# A nanobody against a helix-turn-helix domain

The binder covers a patch on a helix-turn-helix domain protein from Lacipirellula limnantheis. Here a helix displays aromatic and small nonpolar side chains, with a lysine near one end, beside a loop and strand that carry further positive charges.

Target sequence: MAVKITSDEIRELLQGSEYPPILRADEAAELLRVPLKTLYVWVASGRLSRCFTKQGKRLLFSRDRLVHAIFNGKEK

Starting nanobody (VHH): QVQLVESGGGLVQAGGSLRLSCAASGSTSGISVMGWYRQAPGKQRELVAVIATNGFMDYADSVEGRSTISSDNAKNTVYLQLSSLKPEDTAVYYCNALMLNRYDPNEPDDYWGQGTQVTVSS

The predicted pose of the binder on its target:
């Protein structure tokens, strides 16, 4: 039985959060509770592809999409 | 199994530029991310820049706009161009390579060079 989280539930989960909606890689790693080097390897291997974008020469992450990806999983 | 050799460090005047190089050898086909970190006296080692095999790059805020990471895949070599150098950029710069750990993808294997000293005089 898969547990899915909705956009409204994500908003409630993050209500009052100190994380801004657009994150640098170090902030994203902290949100996910993983070392920054782990996040870099995940991105390099194609994971989290809908959760980040390049702005100039920087990686930026969507806070809400990261939470969505972690809770809802894309195992397929 | 991976050896990293840094070069290009030295003494430079404030406002100047340096190009650091890192050559990787050994079992390099599994490297997914390479990068540069630095450690100033009495401080923790900190990220400077990374570049991945899929082309993404990332930079620390402290060097954004003053550094460029690049790679020459034919030579397994990564470069860091530093410009507009400041005395606070004085540190040992370390090359790093990250490999996916197939037994635990949450804990990548990492490899480090011996470091190259960059000293910026005022």
């Amino acid at each position: 039985m898969a547990v899915k989280i909705t956009s409204d539930e994500i908003r409630e989960l993050l209500q009052g959060s100190e994380y801004p909606p657009i994150l640098r890689a170090d902030e994203a790693a902290e949100l996910l509770r993983v070392p920054l080097k782990t996040l870099y390897v995940w991105v390099a291997s194609g994971r989290l592809s809908r959760c980040f974008t390049k702005q100039g020469k920087r990686l930026l992450f969507s806070r809400d999409r990261l939470v969505h990806a972690i809770f809802n999983g894309k195992e397929k | 199994q991976v050896q990293l050799v840094e070069s290009g460090g030295g003494l430079v005047q404030a406002g100047g530029s340096l190009r650091l190089s890192c050559a990787a050898s050994g079992s390099t086909s599994g490297i997914s991310v390479m990068g540069w970190y630095r450690q100033a006296p009495g401080k923790q080692r900190e990220l400077v820049a990374v570049i991945a095999t899929n082309g993404f790059m990332d930079y620390a805020d402290s060097v954004e706009g003053r550094s460029t990471i690049s790679s020459d895949n034919a030579k397994n070599t990564v470069y860091l161009q530093l410009s507009s150098l400041k005395p606070e950029d004085t540190a040992v710069y370390y090359c790093n390579a990250l490999m996916l750990n197939r037994y635990d993808p949450n804990e990548p294997d990492d490899y480090w060079g011996q470091g190259t000293q960059v000293t910026v005089s005022s």

All structures and outcomes here are computed, so statements about binding describe a predicted interface that no experiment has tested. Residues are numbered sequentially along each chain, not by an antibody scheme. Each design mutates the best one so far, called the current lead, which at first is the starting nanobody.

## 1. N106I

Asn106, in the binder's CDR3 loop, makes a backbone hydrogen bond to target Thr38. In the prediction, N106I neither helps nor hurts binding.

Ile106 keeps that bond, which needs no particular side chain, and adds contact with target Trp42. Binder Glu107 also gains a salt bridge to target Lys37. The extra contacts bring no clear benefit, and the starting design remains the lead.

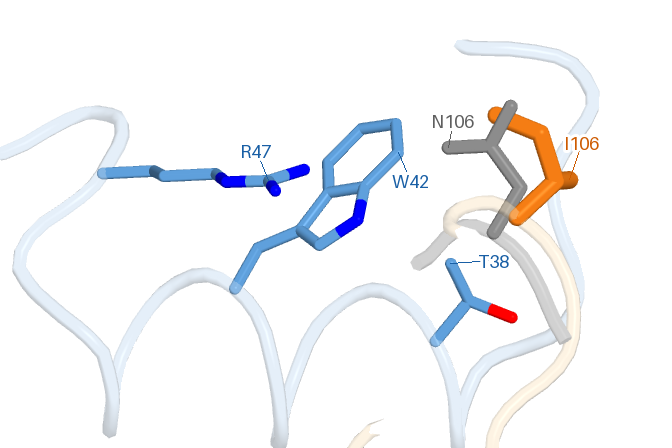
N106I beside target Thr38, Trp42 and Arg47, with the old side chain gray, the new one orange and target residues blue. Here and below, any dashes link polar atoms that lie close in one sampled model; the discussion ignores those that don't recur across predictions.

## 2. S32T/V33I/Y59D

In CDR1, Ser32 grazes target Val41 and Ala44, and Val33 rests on target Tyr40 and Val41. In CDR2, Tyr59 lies against target Lys57 and Arg58, with a backbone hydrogen bond to the latter. After S32T/V33I/Y59D, the binder is predicted to hold the target more loosely than the current lead does.

Ile33 reaches target Ala44, while Asp59 trades the tyrosine's contacts for a salt bridge to target Arg58. Binder Asn54 and Pro105 lose hydrogen bonds. An exposed charge pair may be a poor substitute for aromatic packing, though no mutation is isolated. None is kept.

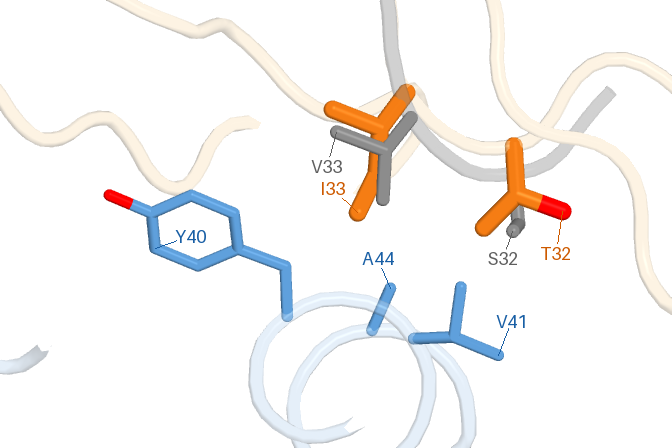
V33I and S32T beside target Tyr40, Val41 and Ala44.

## 3. N54F/Y59I/P108K

Binder Asn54 hydrogen-bonds to the backbone of target Val43 and touches Ala44. Binder Tyr59 meets target Lys57 and Arg58, and CDR3 Pro108 sits on target Lys37, Thr38 and Val41. The predicted binding verdict on N54F/Y59I/P108K: greatly worsened.

The binder can no longer be placed reliably, so new contacts cannot explain the result. Plausibly, phenylalanine forfeits a hydrogen bond and lysine is repelled by target Lys37. The lead stands.

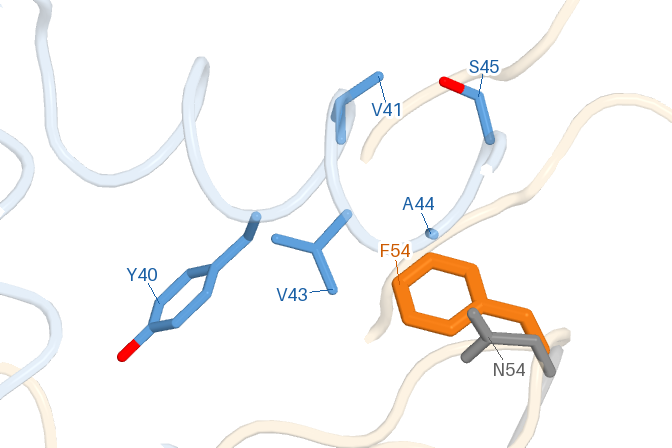
N54F laid onto the earlier design's pose, near target Val43, Ala44 and Ser45.

## 4. D58M/Y59W/N106S

CDR2 Asp58 hydrogen-bonds to target Tyr40 and the backbone of target Leu59, and forms a salt bridge with target Arg58. Binder Tyr59 also contacts that arginine, and binder Asn106 bonds to target Thr38. With D58M/Y59W/N106S, predicted affinity falls far below that of the current lead.

No dependable binding geometry emerges, and the mutations are dropped. Methionine cannot reproduce the aspartate's polar network, making it a reasonable suspect, although the other changes may contribute.

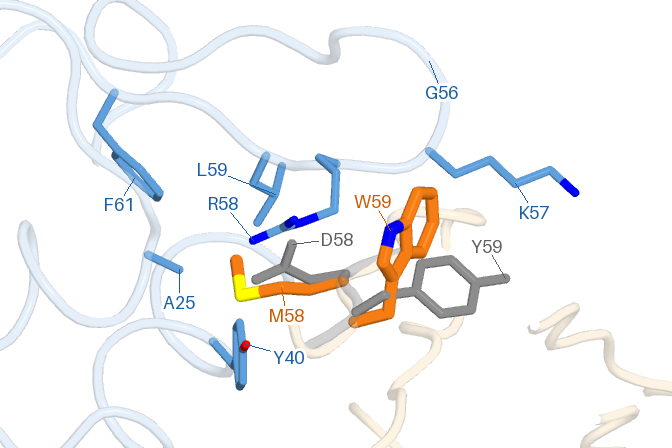
D58M and Y59W laid onto the earlier design's pose, near target Tyr40, Lys57, Arg58 and Leu59.

## 5. R102L/N106L/D110E

Within CDR3, Arg102 has no lasting target contact, Asn106 bonds to target Thr38, and Asp110 pairs with target Lys37. The R102L/N106L/D110E variant is expected to leave the binder about as able to bind as the current lead.

Leu106 keeps the backbone bond and touches target Trp42, Glu110 preserves the salt bridge, and Leu102 stays uninvolved. The existing polar contacts survive, which may be why little changes. The lead is retained.

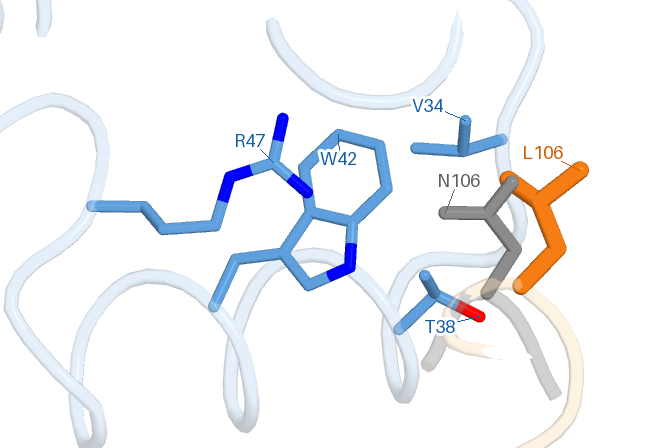
N106L beside target Val34, Thr38, Trp42 and Arg47.

## 6. S32N/P105I/N106L

Binder Ser32 skims target Val41 and Ala44, while the backbones of CDR3 Pro105 and Asn106 bond to target Trp42 and Thr38, respectively. If S32N/P105I/N106L is made, binding is predicted to be better.

Both backbone bonds persist. Ile105 and Leu106 now lie against target Trp42, Ile105 also reaches target Arg47, and Asn32 remains peripheral. Since N106L appeared in design 5 without benefit, added packing at position 105 is a plausible explanation, but it is not isolated. This design becomes the current lead, with all three mutations.

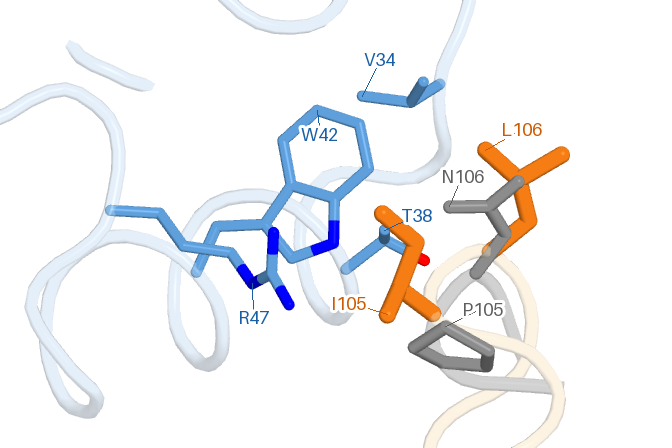
P105I and N106L beside target Val34, Thr38, Trp42 and Arg47.

## 7. V33H/M57F/L100I

Binder Val33 contacts target Tyr40 and Val41, and CDR3 Leu100 shares that valine. CDR2 Met57 touches target Lys57 and pairs with it backbone to backbone. Evaluated by computation, V33H/M57F/L100I hurts binding severely.

The complex is too uncertain for contacts to be read. A larger, polar histidine may fit badly against this nonpolar face, though either companion mutation could also be responsible. All are discarded.

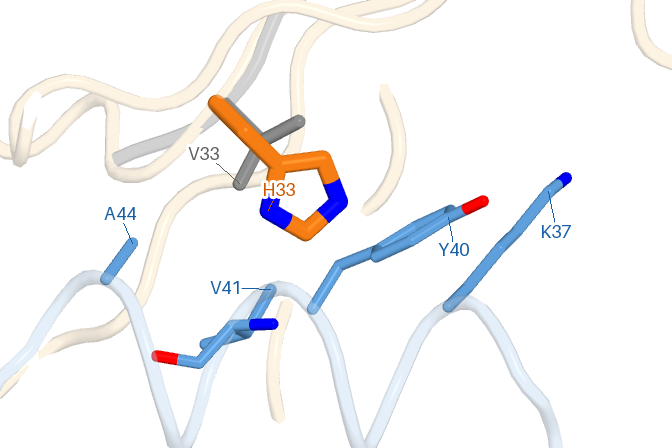
V33H laid onto the earlier design's pose, near target Lys37, Tyr40, Val41 and Ala44.

## 8. P108L

In the current lead, Pro108 rests on target Thr38 and Val41. After P108L, the modelled binder holds the target far more loosely.

Leu108 keeps those neighbors and adds target Lys37. However, binder Ile105 loses its packing against target Trp42, and binder Leu106 loses its bond to target Thr38. Proline restricts the backbone, so it probably holds CDR3 in a shape that presents these residues to the helix. Pro108 stays.

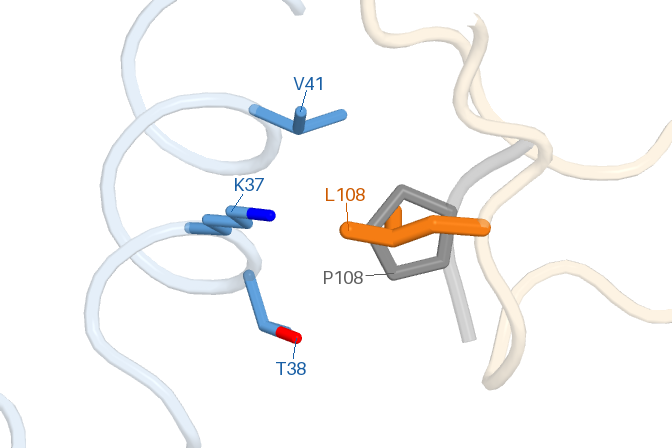
P108L beside target Lys37, Thr38 and Val41.

## 9. V50A/T53P/F56A

In CDR2, Val50 touches target Tyr40, Thr53 brushes target Ala44, and Phe56 spreads across target Tyr40, Val43, Ala44, Lys54 and Leu59. The computed verdict on V50A/T53P/F56A is that binding is much worsened.

The prediction settles on no trustworthy arrangement. The alanines remove nonpolar surface and the proline may distort the loop, but these effects cannot be separated. The lead is unchanged.

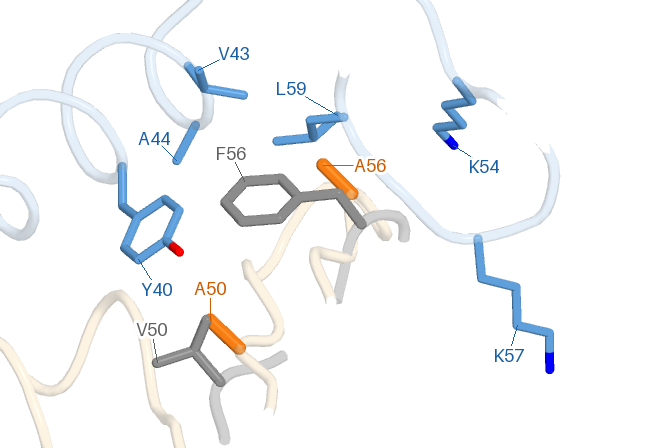
F56A and V50A with target Tyr40, Val43, Ala44, Lys54 and Leu59.

## 10. F56M/P108R/D110P

Binder Phe56 spans the target's helix and strands, Pro108 contacts target Thr38 and Val41, and Asp110 only just reaches target Lys37 in this lead. For F56M/P108R/D110P, predicted affinity decreases sharply relative to the current lead.

The binder adopts a different pose. Met56 meets target Trp42, Arg47 and Leu48, while Arg108 pairs with target Glu18 and Glu30 but approaches the like-charged target Arg33. Pro110 makes no lasting contact. These new pairings probably signal that the original fit has been lost, and the design is set aside.

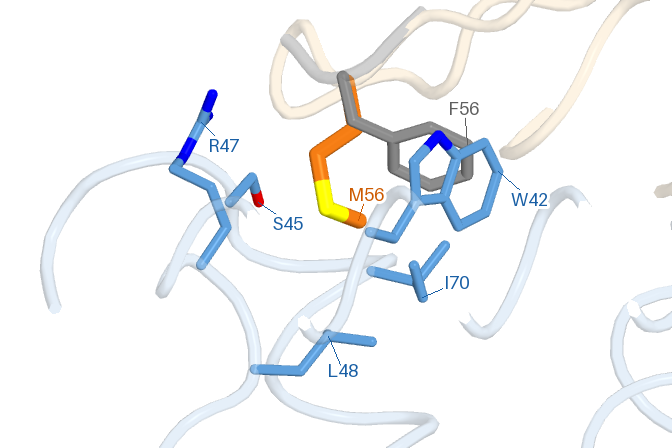
F56M with the old binder laid onto the new pose, near target Trp42, Arg47 and Leu48.

## 11. L98S

CDR3 Leu98 lies against target Lys37 and Val41. The L98S variant is predicted to be about as able to bind as the current lead.

Ser98 retains only the lysine contact, and binder Asn54 loses its bond to target Val43. New contacts from binder Asn32 to target Ser45 and binder Asp110 to target Lys37 may compensate. The leucine's bulk seems dispensable, but without a gain the lead keeps it.

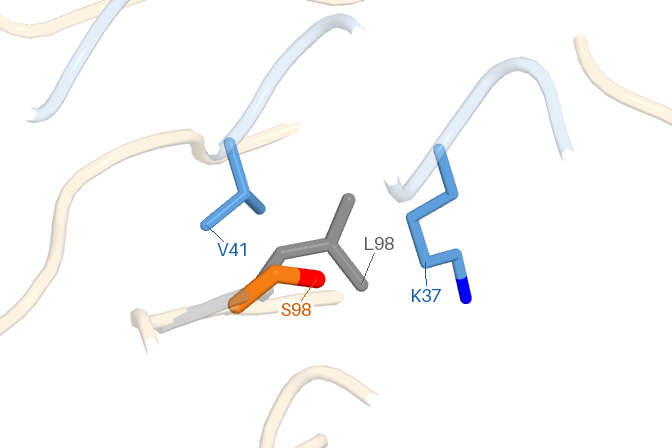
L98S beside target Lys37 and Val41.

## 12. A52L

CDR2 Ala52 makes only glancing contact with target Ala44. If A52L is made, binding is expected to be better.

Leu52 settles against target Val43 and Ala44. Binder Phe56 leaves target Tyr40, Val43 and Ala44 and picks up the target's strand residues Phe52 and Thr53. The leucine appears to fill space over the helix, letting the aromatic ring cover adjacent surface. A52L is carried into the new lead.

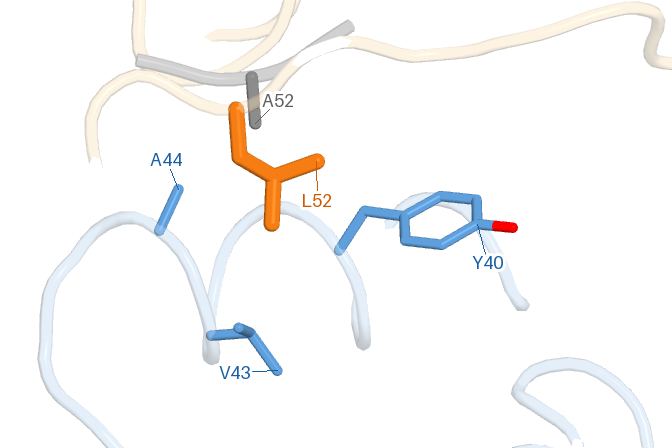
A52L beside target Tyr40, Val43 and Ala44.

## 13. D110E

In this lead, binder Asp110 forms a salt bridge with target Lys37. When binding is modelled, D110E neither helps nor hurts.

Glu110 keeps the bridge and lays its longer side chain against the lysine. A flexible lysine can presumably accommodate either acid. Asp110 is retained.

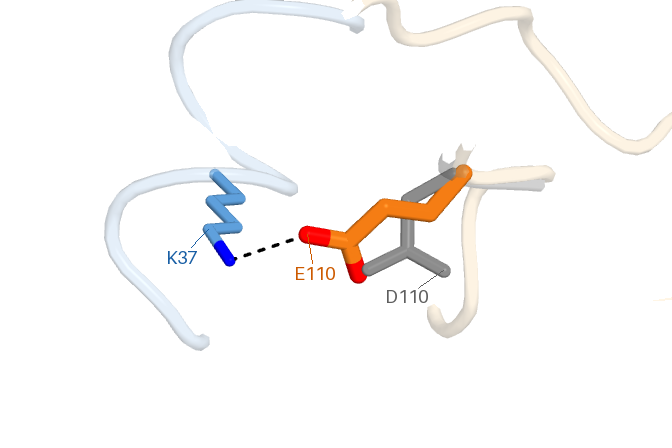
D110E beside target Lys37.

## 14. P108N

Binder Pro108 still sits on target Thr38 and Val41. After P108N, the predicted hold on the target is looser than the current lead's.

Asn108 hydrogen-bonds to target Thr38 and touches Val41, but binder Ile105 loses its packing against target Trp42, and binder Met57 loses a backbone bond to target Leu59. As with leucine, a local gain comes with losses elsewhere, again suggesting that proline organizes the loop. The mutation is dropped.

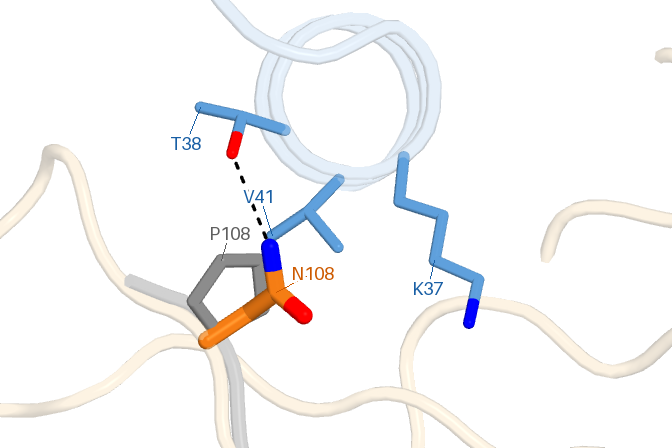
P108N beside target Lys37, Thr38 and Val41.

## 15. T53S

Binder Thr53, in CDR2, lightly brushes target Ala44. The predicted binding verdict on T53S: steady.

Ser53 makes the same marginal contact, so the threonine's methyl group probably contributes little. The lead stays as it is.

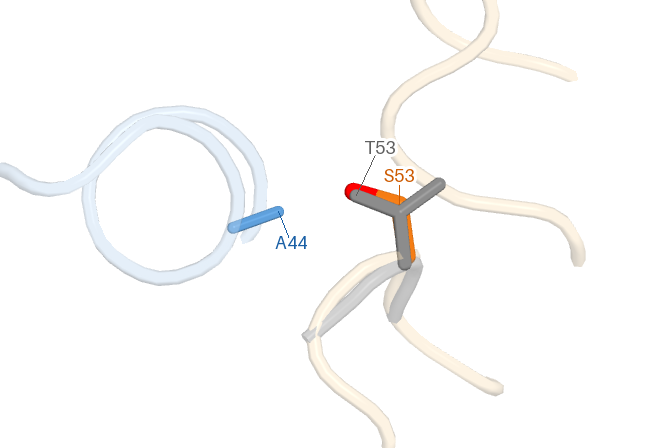
T53S beside target Ala44.

## 16. Y103E

CDR3 Tyr103 has no persistent contact with the target. With Y103E, computed affinity roughly matches that of the current lead.

Glu103 finds no partner either. An added negative charge seems to offer little unless it lies near one of the target's basic residues. Tyr103 remains.

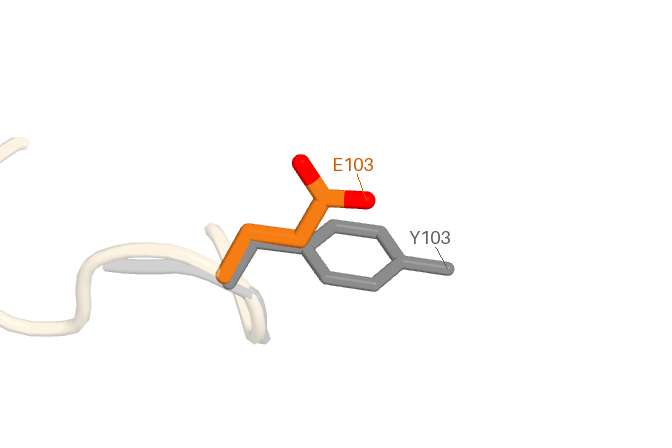
Y103E, with no target residue close enough to be drawn.

## 17. I105V

Binder Ile105 contacts target Trp42 and Arg47, and its backbone hydrogen-bonds to the tryptophan. The I105V variant is expected to leave the binder just about as able to bind.

Val105 gives up packing against the tryptophan but keeps the hydrogen bond and the arginine contact. A smaller branched side chain apparently suffices, so the loss of this packing is unlikely by itself to explain the Pro108 results. The lead keeps Ile105.

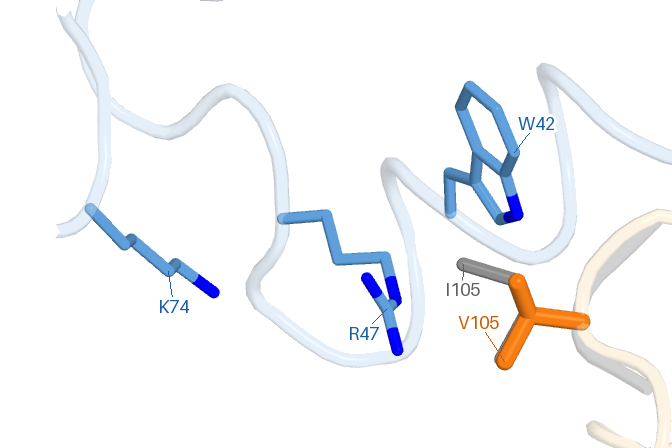
I105V beside target Trp42, Arg47 and Lys74.

## What this target wants from a binder

The best design overall is design 12, which carries S32N/A52L/P105I/N106L. It is predicted to bind far better than the starting nanobody, with a confidently modelled interface.

Final sequence: QVQLVESGGGLVQAGGSLRLSCAASGSTSGINVMGWYRQAPGKQRELVAVILTNGFMDYADSVEGRSTISSDNAKNTVYLQLSSLKPEDTAVYYCNALMLNRYDILEPDDYWGQGTQVTVSS

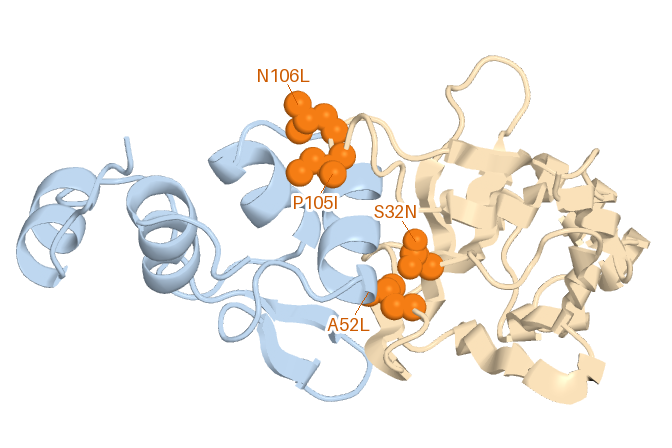
The whole final complex, with the target pale blue, the binder pale orange and side chains that differ from the start as orange spheres.

The predictions favor nonpolar cover for the target helix. Binder Val33, Leu47 and Val50 surround target Tyr40, and a leucine at binder position 52 covers target Val43 and Ala44, with binder Phe56 on the neighboring strands. In CDR3, isoleucine or valine suits position 105 beside target Arg47, while the backbones at 105 and 106 bond to target Trp42 and Thr38. Proline is preferred at binder position 108, where both single replacements weaken predicted binding.

The favored designs also meet the target's positive charges with acids. Binder Asp58, Asp61 and Glu64 pair with target Arg58, with binder Tyr59 alongside, although their individual contributions are untested. Either aspartate or glutamate at binder position 110 serves target Lys37. Binder positions 98, 102, 103 and 106 tolerate some change, as does a serine at 53.

The predictions argue against replacing Pro108 and, less certainly because the mutations came in groups, against removing the binder's Asp58 network or Tyr59, shrinking its Val50 and Phe56, or putting a bulky polar residue at its position 33. They favor added packing that preserves the loop shapes holding the rest of the interface in place.